A lone tyrosine sits among the helices, strands and loops that form the binding site on the target, a DUF4878 domain-containing protein from Solirubrobacterales. All structures and outcomes here are computed rather than measured, with each swap's effect inferred from a predicted interface.

Target sequence: MTVRTRRLAALLAALSAFAAGCGGESDTDLVRDTVRSYGEASAKKDYQRICDDLVAKELLRSVEAVGLPCELAFKRGLQEVKNPRVEVGEVTVNKSKALVQVRSSAEGQPDSQDTLELTLEGGEWRISSLAKAQPQPPQPAAP

Starting minibinder, 64 residues: MKEEKEEKILKKFFKKMKKKFNKKYGLNFPEDEDDKEFLKILAKHFGPFNYFLIFLEEFKKIEK

Modelled complex:
């Protein structure tokens, strides 16, 4: 009396274990990593990483055109941010663009919520702008 | 010295942007506002994560 139930269980286990093609790198994960890396690099004052890897080259071009090195611009621009933290919320990816909701905080600053836009440049996700270019008012109704 | 030249460029860079943000967003900076205080105001207004990205976006528009 031979039962084939062992084969069915093995097949299901094998299929679950070998879904490797989709699980390694999602665009959502890469986009999230870029935003988190910007927050970390800002906190560590790693401006080379911000300039080389994390921000869109198109955004940086005008800064460098006036003779200001990108790293120096960020060093001076971010020097008043103390203990920044970012929480990455919802991520939406559409081809070469992504929208990322973020909640950010720092010492001596109110919390804020914003949406970042990222673009895919040469196989790398980079922060390109804010999807919403207007400041948000404080949230008086939010408990 | 290289640092002195870059400091002059930085001063000009921030001076332009104080004028831009004052005009566009109705902010009322004193004319002698320190660059660090300007950046603190931007961080408070736009959030500590985003404010310098907004700064660079506005700078790009000036230098088009």
């Amino acid at each position: 009396m031979t039962v084939r139930t062992r084969r069915l269980a093995a097949l299901l286990a094998a299929l679950s274990a070998f879904a490797a093609g989709c699980g390694g790198e999602s665009d959502t994960d890469l986009v999230r990593d870029t935003v988190r890396s910007y927050g970390e690099a800002s906190a560590k004052k790693d401006y080379q990483r911000i300039c080389d890897d994390l921000v869109a080259k198109e955004l940086l071009r005008s800064v460098e055109a006036v003779g200001l090195p990108c790293e120096l611009a960020f060093k001076r621009g971010l020097q008043e941010v103390k203990n920044p933290r970012v929480e990455v919320g919802e991520v939406t990816v559409n081809k070469s663009k992504a929208l990322v909701q973020v909640r950010s905080s720092a010492e001596g600053q109110p919390d804020s919520q914003d949406t970042l836009e990222l673009t895919l440049e040469g196989g790398e996700w980079r922060i390109s702008s804010l999807a919403k270019a207007q400041p948000q008012p404080p949230q008086p109704a939010a408990p | 010295m290289k640092e002195e030249k870059e400091e002059k460029i930085l001063k000009k860079f921030f001076k332009k942007m104080k004028k831009k943000f004052n005009k566009k967003y109705g902010l009322n900076f004193p004319e002698d506002e320190d660059d660090k205080e300007f950046l603190k105001i931007l961080a408070k207004h736009f959030g500590p994560f985003n404010y310098f990205l907004i700064f660079l976006e506005e700078f790009k528009k000036i230098e088009k």

The binder's three helices all meet the target, as does the loop before helix 3. Swaps are always in the binder, and each variant is built on and compared with the running best, initially the starting design.

What happens with L10Y/F13Y in helix 1 and F52Y in helix 3?

Result: The variant ranks far worse. Binder Y52 hydrogen-bonds to the backbone of target A73 but loses target L78, while the helix 1 tyrosines give up contacts with target L72 and V63. This largely nonpolar surface may accommodate hydroxyl groups poorly, though no swap is isolated.

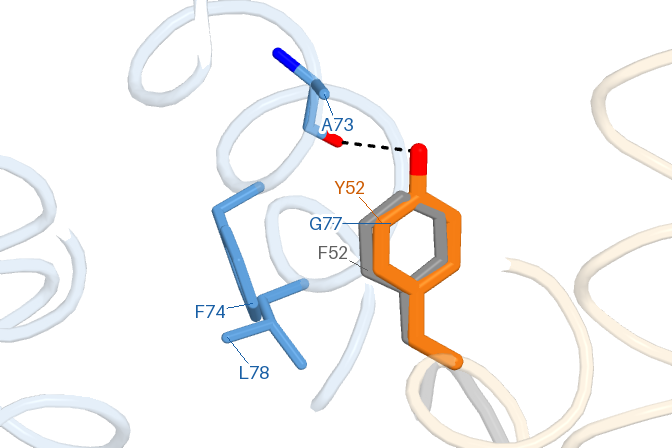
F52Y, with the old side chain gray, the new one orange, and target A73, F74, G77 and L78 blue. In every panel, a dashed line is a polar contact in that particular model; the text follows the consensus of the predictions, so the two can differ.

How does E7K/L39N/E63P, one swap per helix, fare?

Result: Predicted binding is greatly reduced, and the binder cannot be placed reliably. The original residues form a salt bridge with target R76 and touch target G77 and V66. Charge reversal beside the arginine and proline in a helix are both plausible causes.

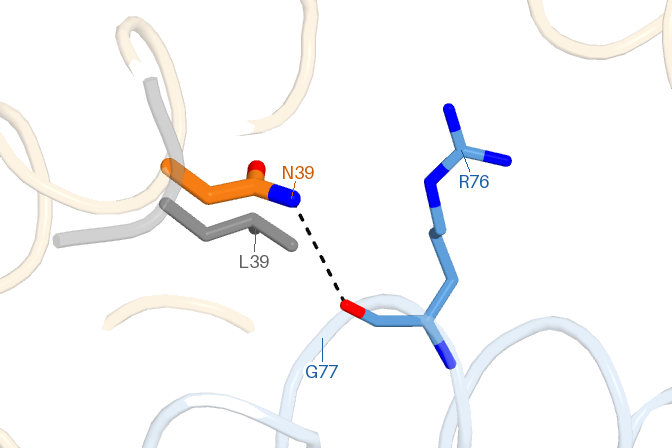
L39N beside target R76 and G77.

What if L39N in helix 2 accompanies L53I/E57Q in helix 3?

Result: Predicted binding is essentially unchanged, so the starting design stays. Binder N39 and Q57 gain hydrogen bonds to the target backbone at R76 and L130, while binder I53 trades target Y38 for S129. The swaps may each be neutral, or they may offset one another.

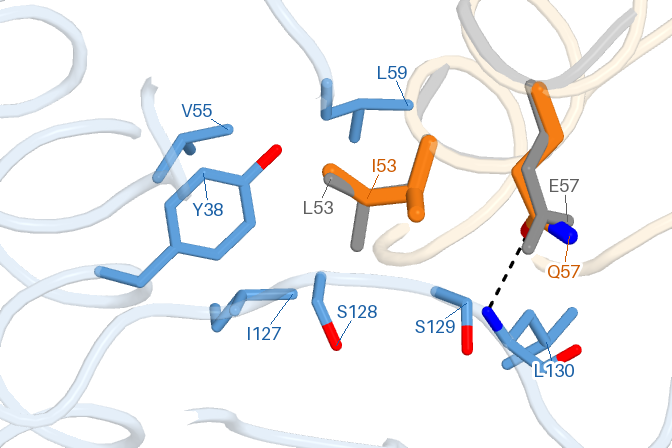
L53I/E57Q near target Y38, I127, S129 and L130.

What is the effect of F49L/N50T in the loop with I54L/K60A in helix 3?

Result: The predicted effect is positive, and this becomes the running best. Binder L49 gives up target V35, V102 and L116 for P84 and R85, and its backbone hydrogen-bonds to target Y38. Binder T50 keeps the hydrogen bond to target D114 and adds target L116, a pairing suited to threonine's hydroxyl and methyl groups. Binder L54 reaches target A133, while K60A removes a salt bridge with target E58. A better-seated loop may explain the gain, but the credit belongs to the group.

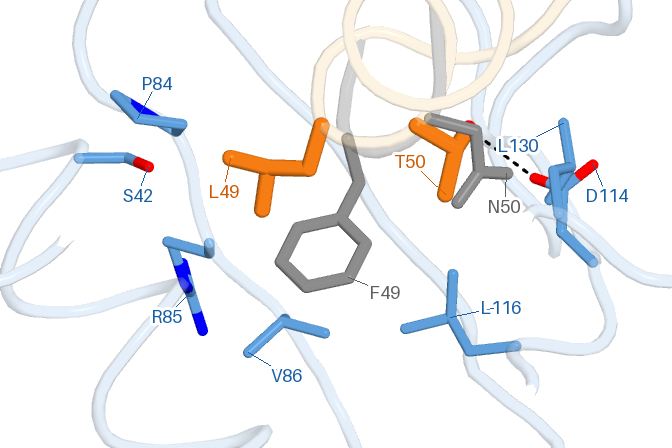
F49L/N50T among target P84, R85, V86, D114 and L116.

Where does K36G/F46L/L53A/L56F, spanning helices 2 and 3, rank?

Result: It ranks far worse. Binder G36 and L46 barely reach the target, and the short A53 leaves target Y38 and I127. Binder F56 shifts from target L59 and F74 to V63 and A73. Poorer nonpolar packing probably contributes, and glycine may loosen helix 2.

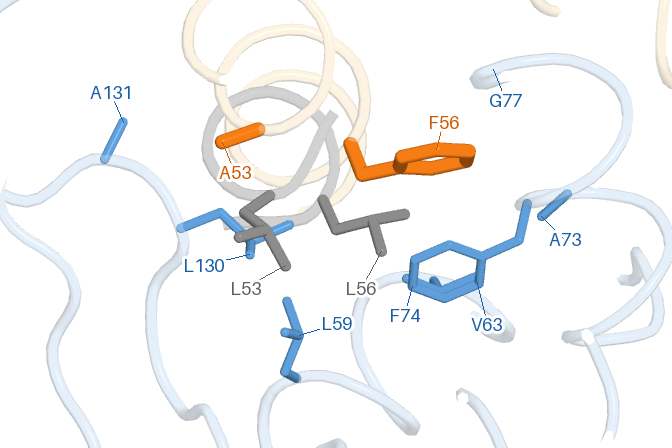
L53A/L56F with target L59, V63, A73, F74 and L130.

What follows from I9K/F13V in helix 1?

Result: Predicted binding is sharply reduced. The old side chains cover target V63, G67 and L68, whereas their replacements only graze target G67 and V66. A charged lysine and a small valine seem unable to cover this hydrophobic patch.

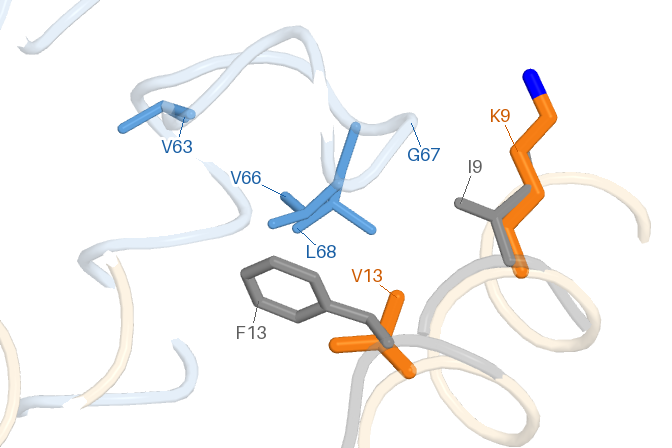
I9K/F13V facing target V63, V66, G67 and L68.

How does E7M/L49R, in helix 1 and the loop, compare?

Result: The predicted effect is strongly negative. E7M removes the salt bridge with target R76. Binder R49 hydrogen-bonds to the backbone of target R85 but loses the bond to target Y38. The missing ion pair, a charge in a partly nonpolar pocket, or both could be responsible.

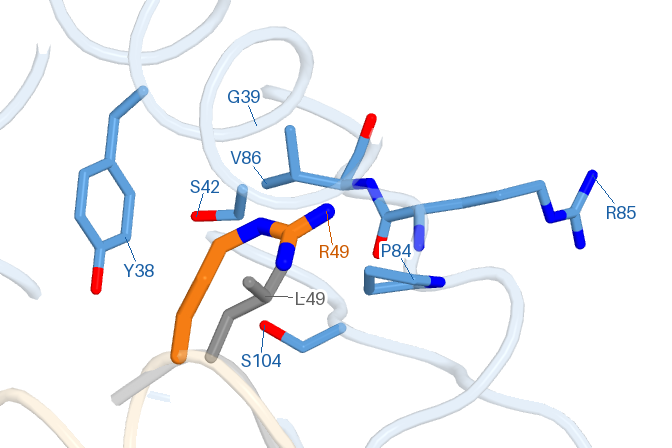
L49R among target Y38, P84, R85 and V86.

What comes of K18Y in helix 1 with K40R/K44D in helix 2?

Result: This variant ranks far worse. Binder position 18 has no steady target contact either way, and R40 loses the lysine's faint ones. Binder D44 lacks the backbone hydrogen bond that K44 makes to target Q109, which suggests that the end of helix 2 shifts.

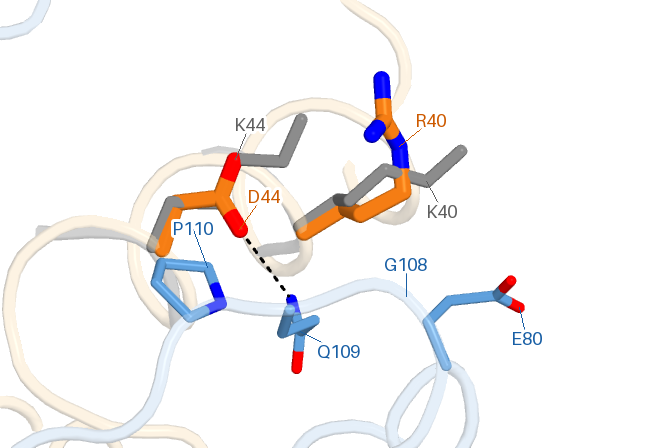
K40R/K44D near target E80, Q109 and P110.

What does G47D in the loop do alongside F52Y in helix 3?

Result: Predicted binding is much reduced. Binder D47 hydrogen-bonds to target S104 but brings its negative charge close to target D114. Binder Y52 again bonds to target A73 and loses target L78. Repulsion and lost packing probably outweigh the new hydrogen bonds.

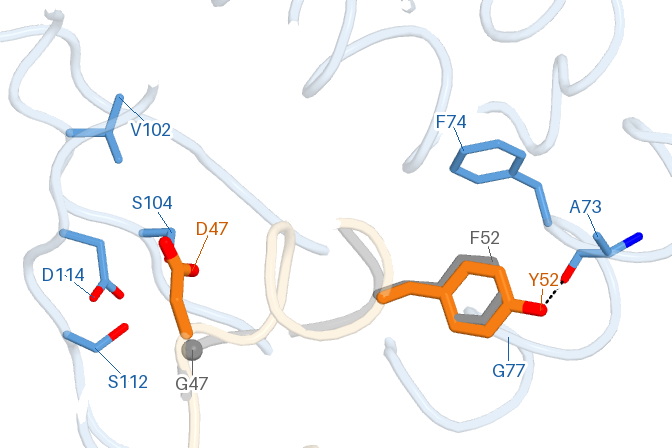
G47D/F52Y with target A73, F74, S104 and D114.

How does the design respond to L54F/E57Q in helix 3?

Result: It ranks worse. Binder F54 keeps target L130 but loses A133, while binder Q57 preserves the glutamate's contacts with target S129 and L130. That makes the bulky ring the likelier cause, although it is not tested alone.

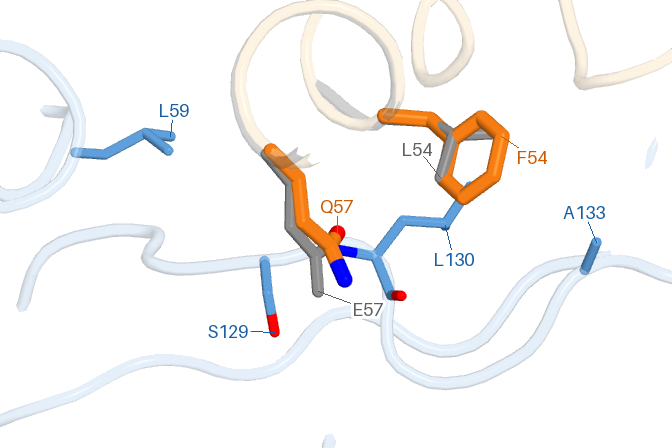
L54F/E57Q beside target S129, L130 and A133.

What about F13T/P48V/F52Y/F59P, across helix 1, the loop and helix 3?

Result: The variant ranks far worse, with no dependable placement on the target. All three replaced phenylalanines lie against target helices in the running best, and binder P48 rests on target S104, S105, A106 and Q109. Altering so much packing while putting proline into helix 3 plausibly disrupts both fold and fit.

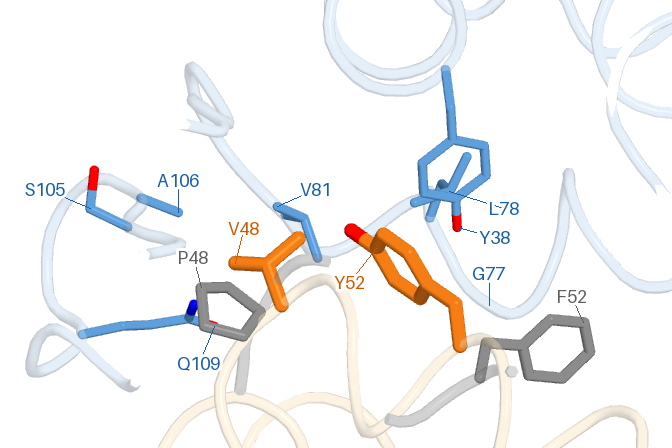
P48V/F52Y near target G77, L78, S105 and A106.

How does H45N/T50H/Y51S, in and around the loop, turn out?

Result: The predicted effect is large and negative. Binder N45 loses the backbone pairing with target Q136, and binder H50 keeps the bond to target D114 but leaves target L116. Binder S51 loses the tyrosine's hydrogen bond to the backbone of target G77 and its contacts with target L78 and V81, presumably because serine is too short.

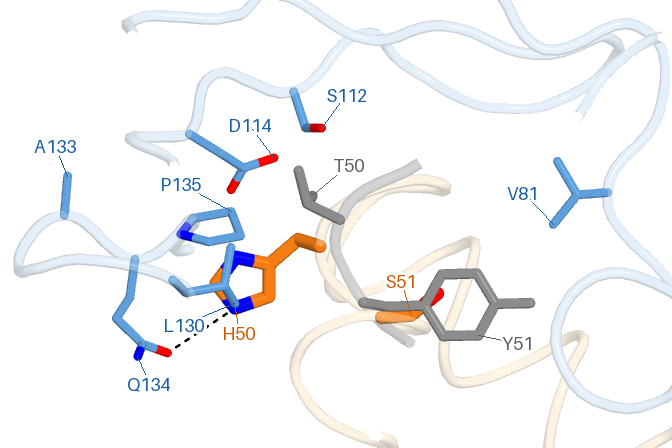
T50H/Y51S with target V81, D114 and L130.

What happens when L53I/E57Q is made in helix 3 without L39N?

Result: Predicted binding is improved, and both swaps are carried forward. Binder I53 retains target Y38 and I127 and adds L116 and S129, while binder Q57 makes the same contacts as glutamate. Isoleucine's branching may suit these strands better, though removing a charge could also matter. The earlier neutral outcome involves both L39N and a different parent, so either could account for the contrast.

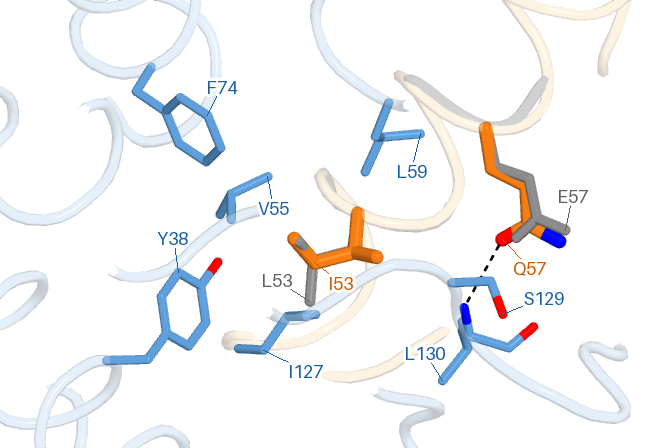
L53I/E57Q against target Y38, I127, S129 and L130.

Where does I9L/F14Y in helix 1 with E63M in helix 3 rank?

Result: It ranks better and becomes the running best. Binder L9 keeps target L68 but not G67, binder Y14 stays against target R76, and binder M63 touches target S62 as well as V66. Elsewhere, binder D35 gains a salt bridge with target R76. Methionine probably suits the valine better than glutamate does, but the contributions cannot be separated.

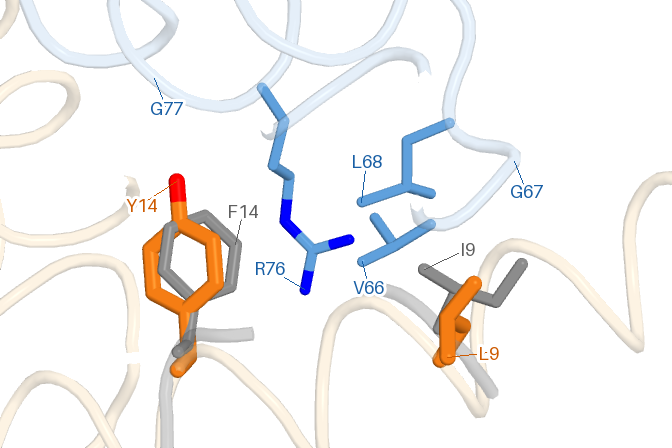
I9L/F14Y near target G67, L68 and R76.

What is the outcome of L49F/T50A in the loop with Q57K/M63K in helix 3?

Result: Predicted binding is greatly reduced. Hydrogen bonds to target Y38, D114 and L130 disappear, and binder K63 has no steady contact in place of methionine's with target S62 and V66. Losing these polar anchors together is a likely cause.

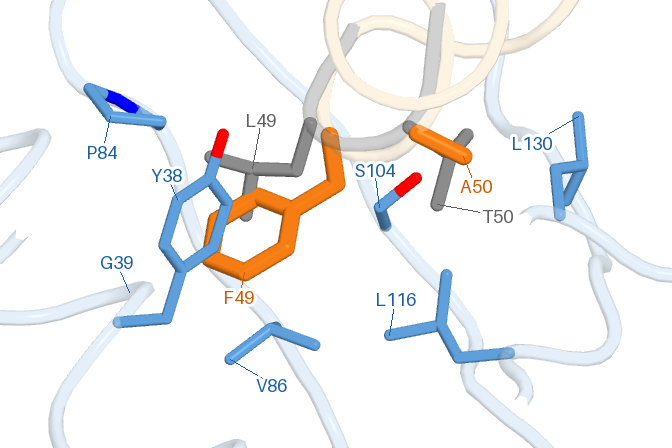
L49F/T50A among target Y38, V86, S104 and L130.

How does E6D in helix 1 fare with D35S/K40R in helix 2?

Result: The variant ranks far worse. Binder D6 keeps target L72 and adds P69, but binder S35 cannot form the salt bridge with target R76. Binder R40 gains one with target E80 while losing its backbone bond to target Q109. The new ion pair apparently fails to repay the losses.

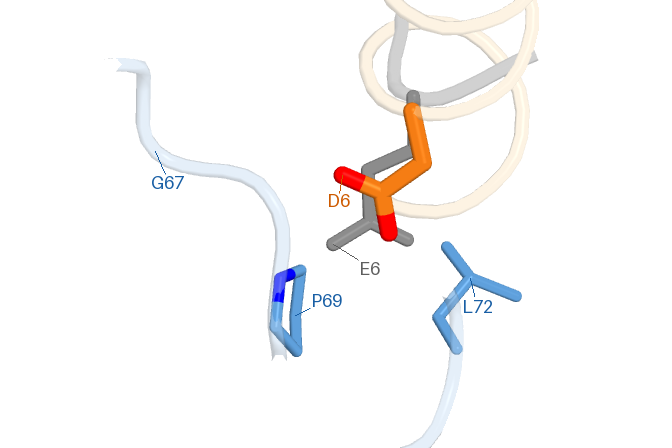
E6D beside target P69 and L72.

What follows from E33A in the loop before helix 2, plus L39N/H45E in that helix?

Result: The predicted effect is strongly negative. Binder position 33 has no steady target contact before or after, and binder N39 exchanges contact with target G77 for a hydrogen bond to the backbone of target R76. Binder E45 only brushes target Q134, P135 and Q136, and the loss of histidine's hydrogen bonds to Q136 may be costly.

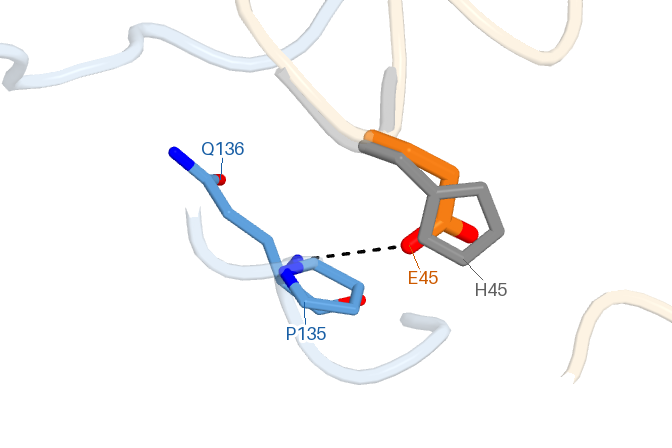
H45E next to target P135 and Q136.

What does D35S/L39N do in helix 2?

Result: Predicted binding is sharply reduced. Binder S35 loses the salt bridge with target R76, and binder N39 again bonds to that arginine's backbone while leaving target G77. Since L39N also appears in a neutral variant, D35S is the stronger suspect, though in that variant N39 keeps its glycine contact.

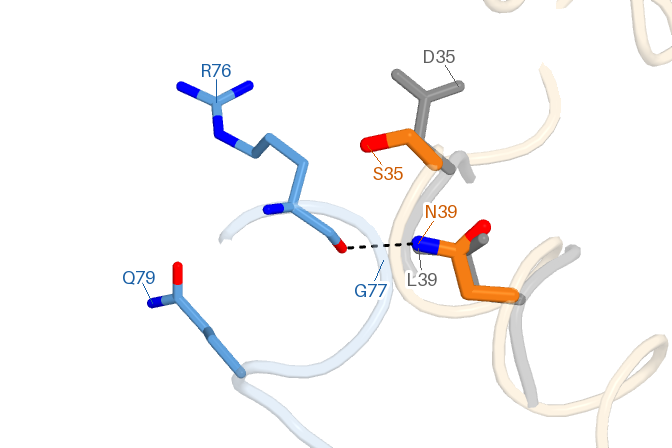
D35S/L39N with target R76, G77 and Q79.

The best design overall carries I9L/F14Y/F49L/N50T/L53I/I54L/E57Q/K60A/E63M. It ranks far better than the start, and its interface is predicted with confidence.

Final sequence: MKEEKEEKLLKKFYKKMKKKFNKKYGLNFPEDEDDKEFLKILAKHFGPLTYFILFLQEFAKIMK

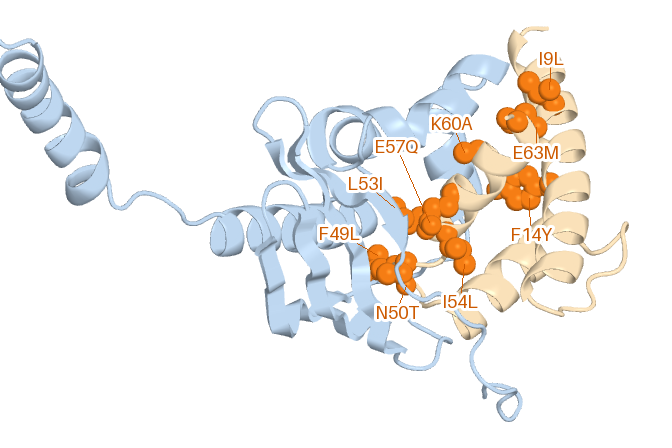
The whole final complex, with the target pale blue, the binder pale orange and side chains that differ from the start as orange spheres.

The predictions favor a hydrophobic binder face held by a few polar anchors, although every preference is inferred from grouped swaps. Binder L9, L10, F13, F52, L56, F59 and M63 supply nonpolar cover for the target stretch from L59 to L78, and the aromatic Y51 adds a hydrogen bond to target G77. In the binder loop, the favored set is G47, P48, a leucine at 49 against target Y38, and a threonine at 50 bonding to target D114. Aliphatic side chains at binder 53 and 54 and a hydrogen-bonding glutamine at 57 suit the target segment from I127 to A133. Acidic residues at binder 7 and 35 pair with target R76, while binder K40, K44 and H45 hold the target loops at Q109 and Q136.

The predictions disfavor variants with tyrosine at binder 52, an acid at 47, arginine at 49, phenylalanine at 54, small side chains at 13, 51 or 53, proline in helix 3, or the loss of either acid facing target R76. They generally favor keeping existing packing and anchors over trading them for a new hydrogen bond.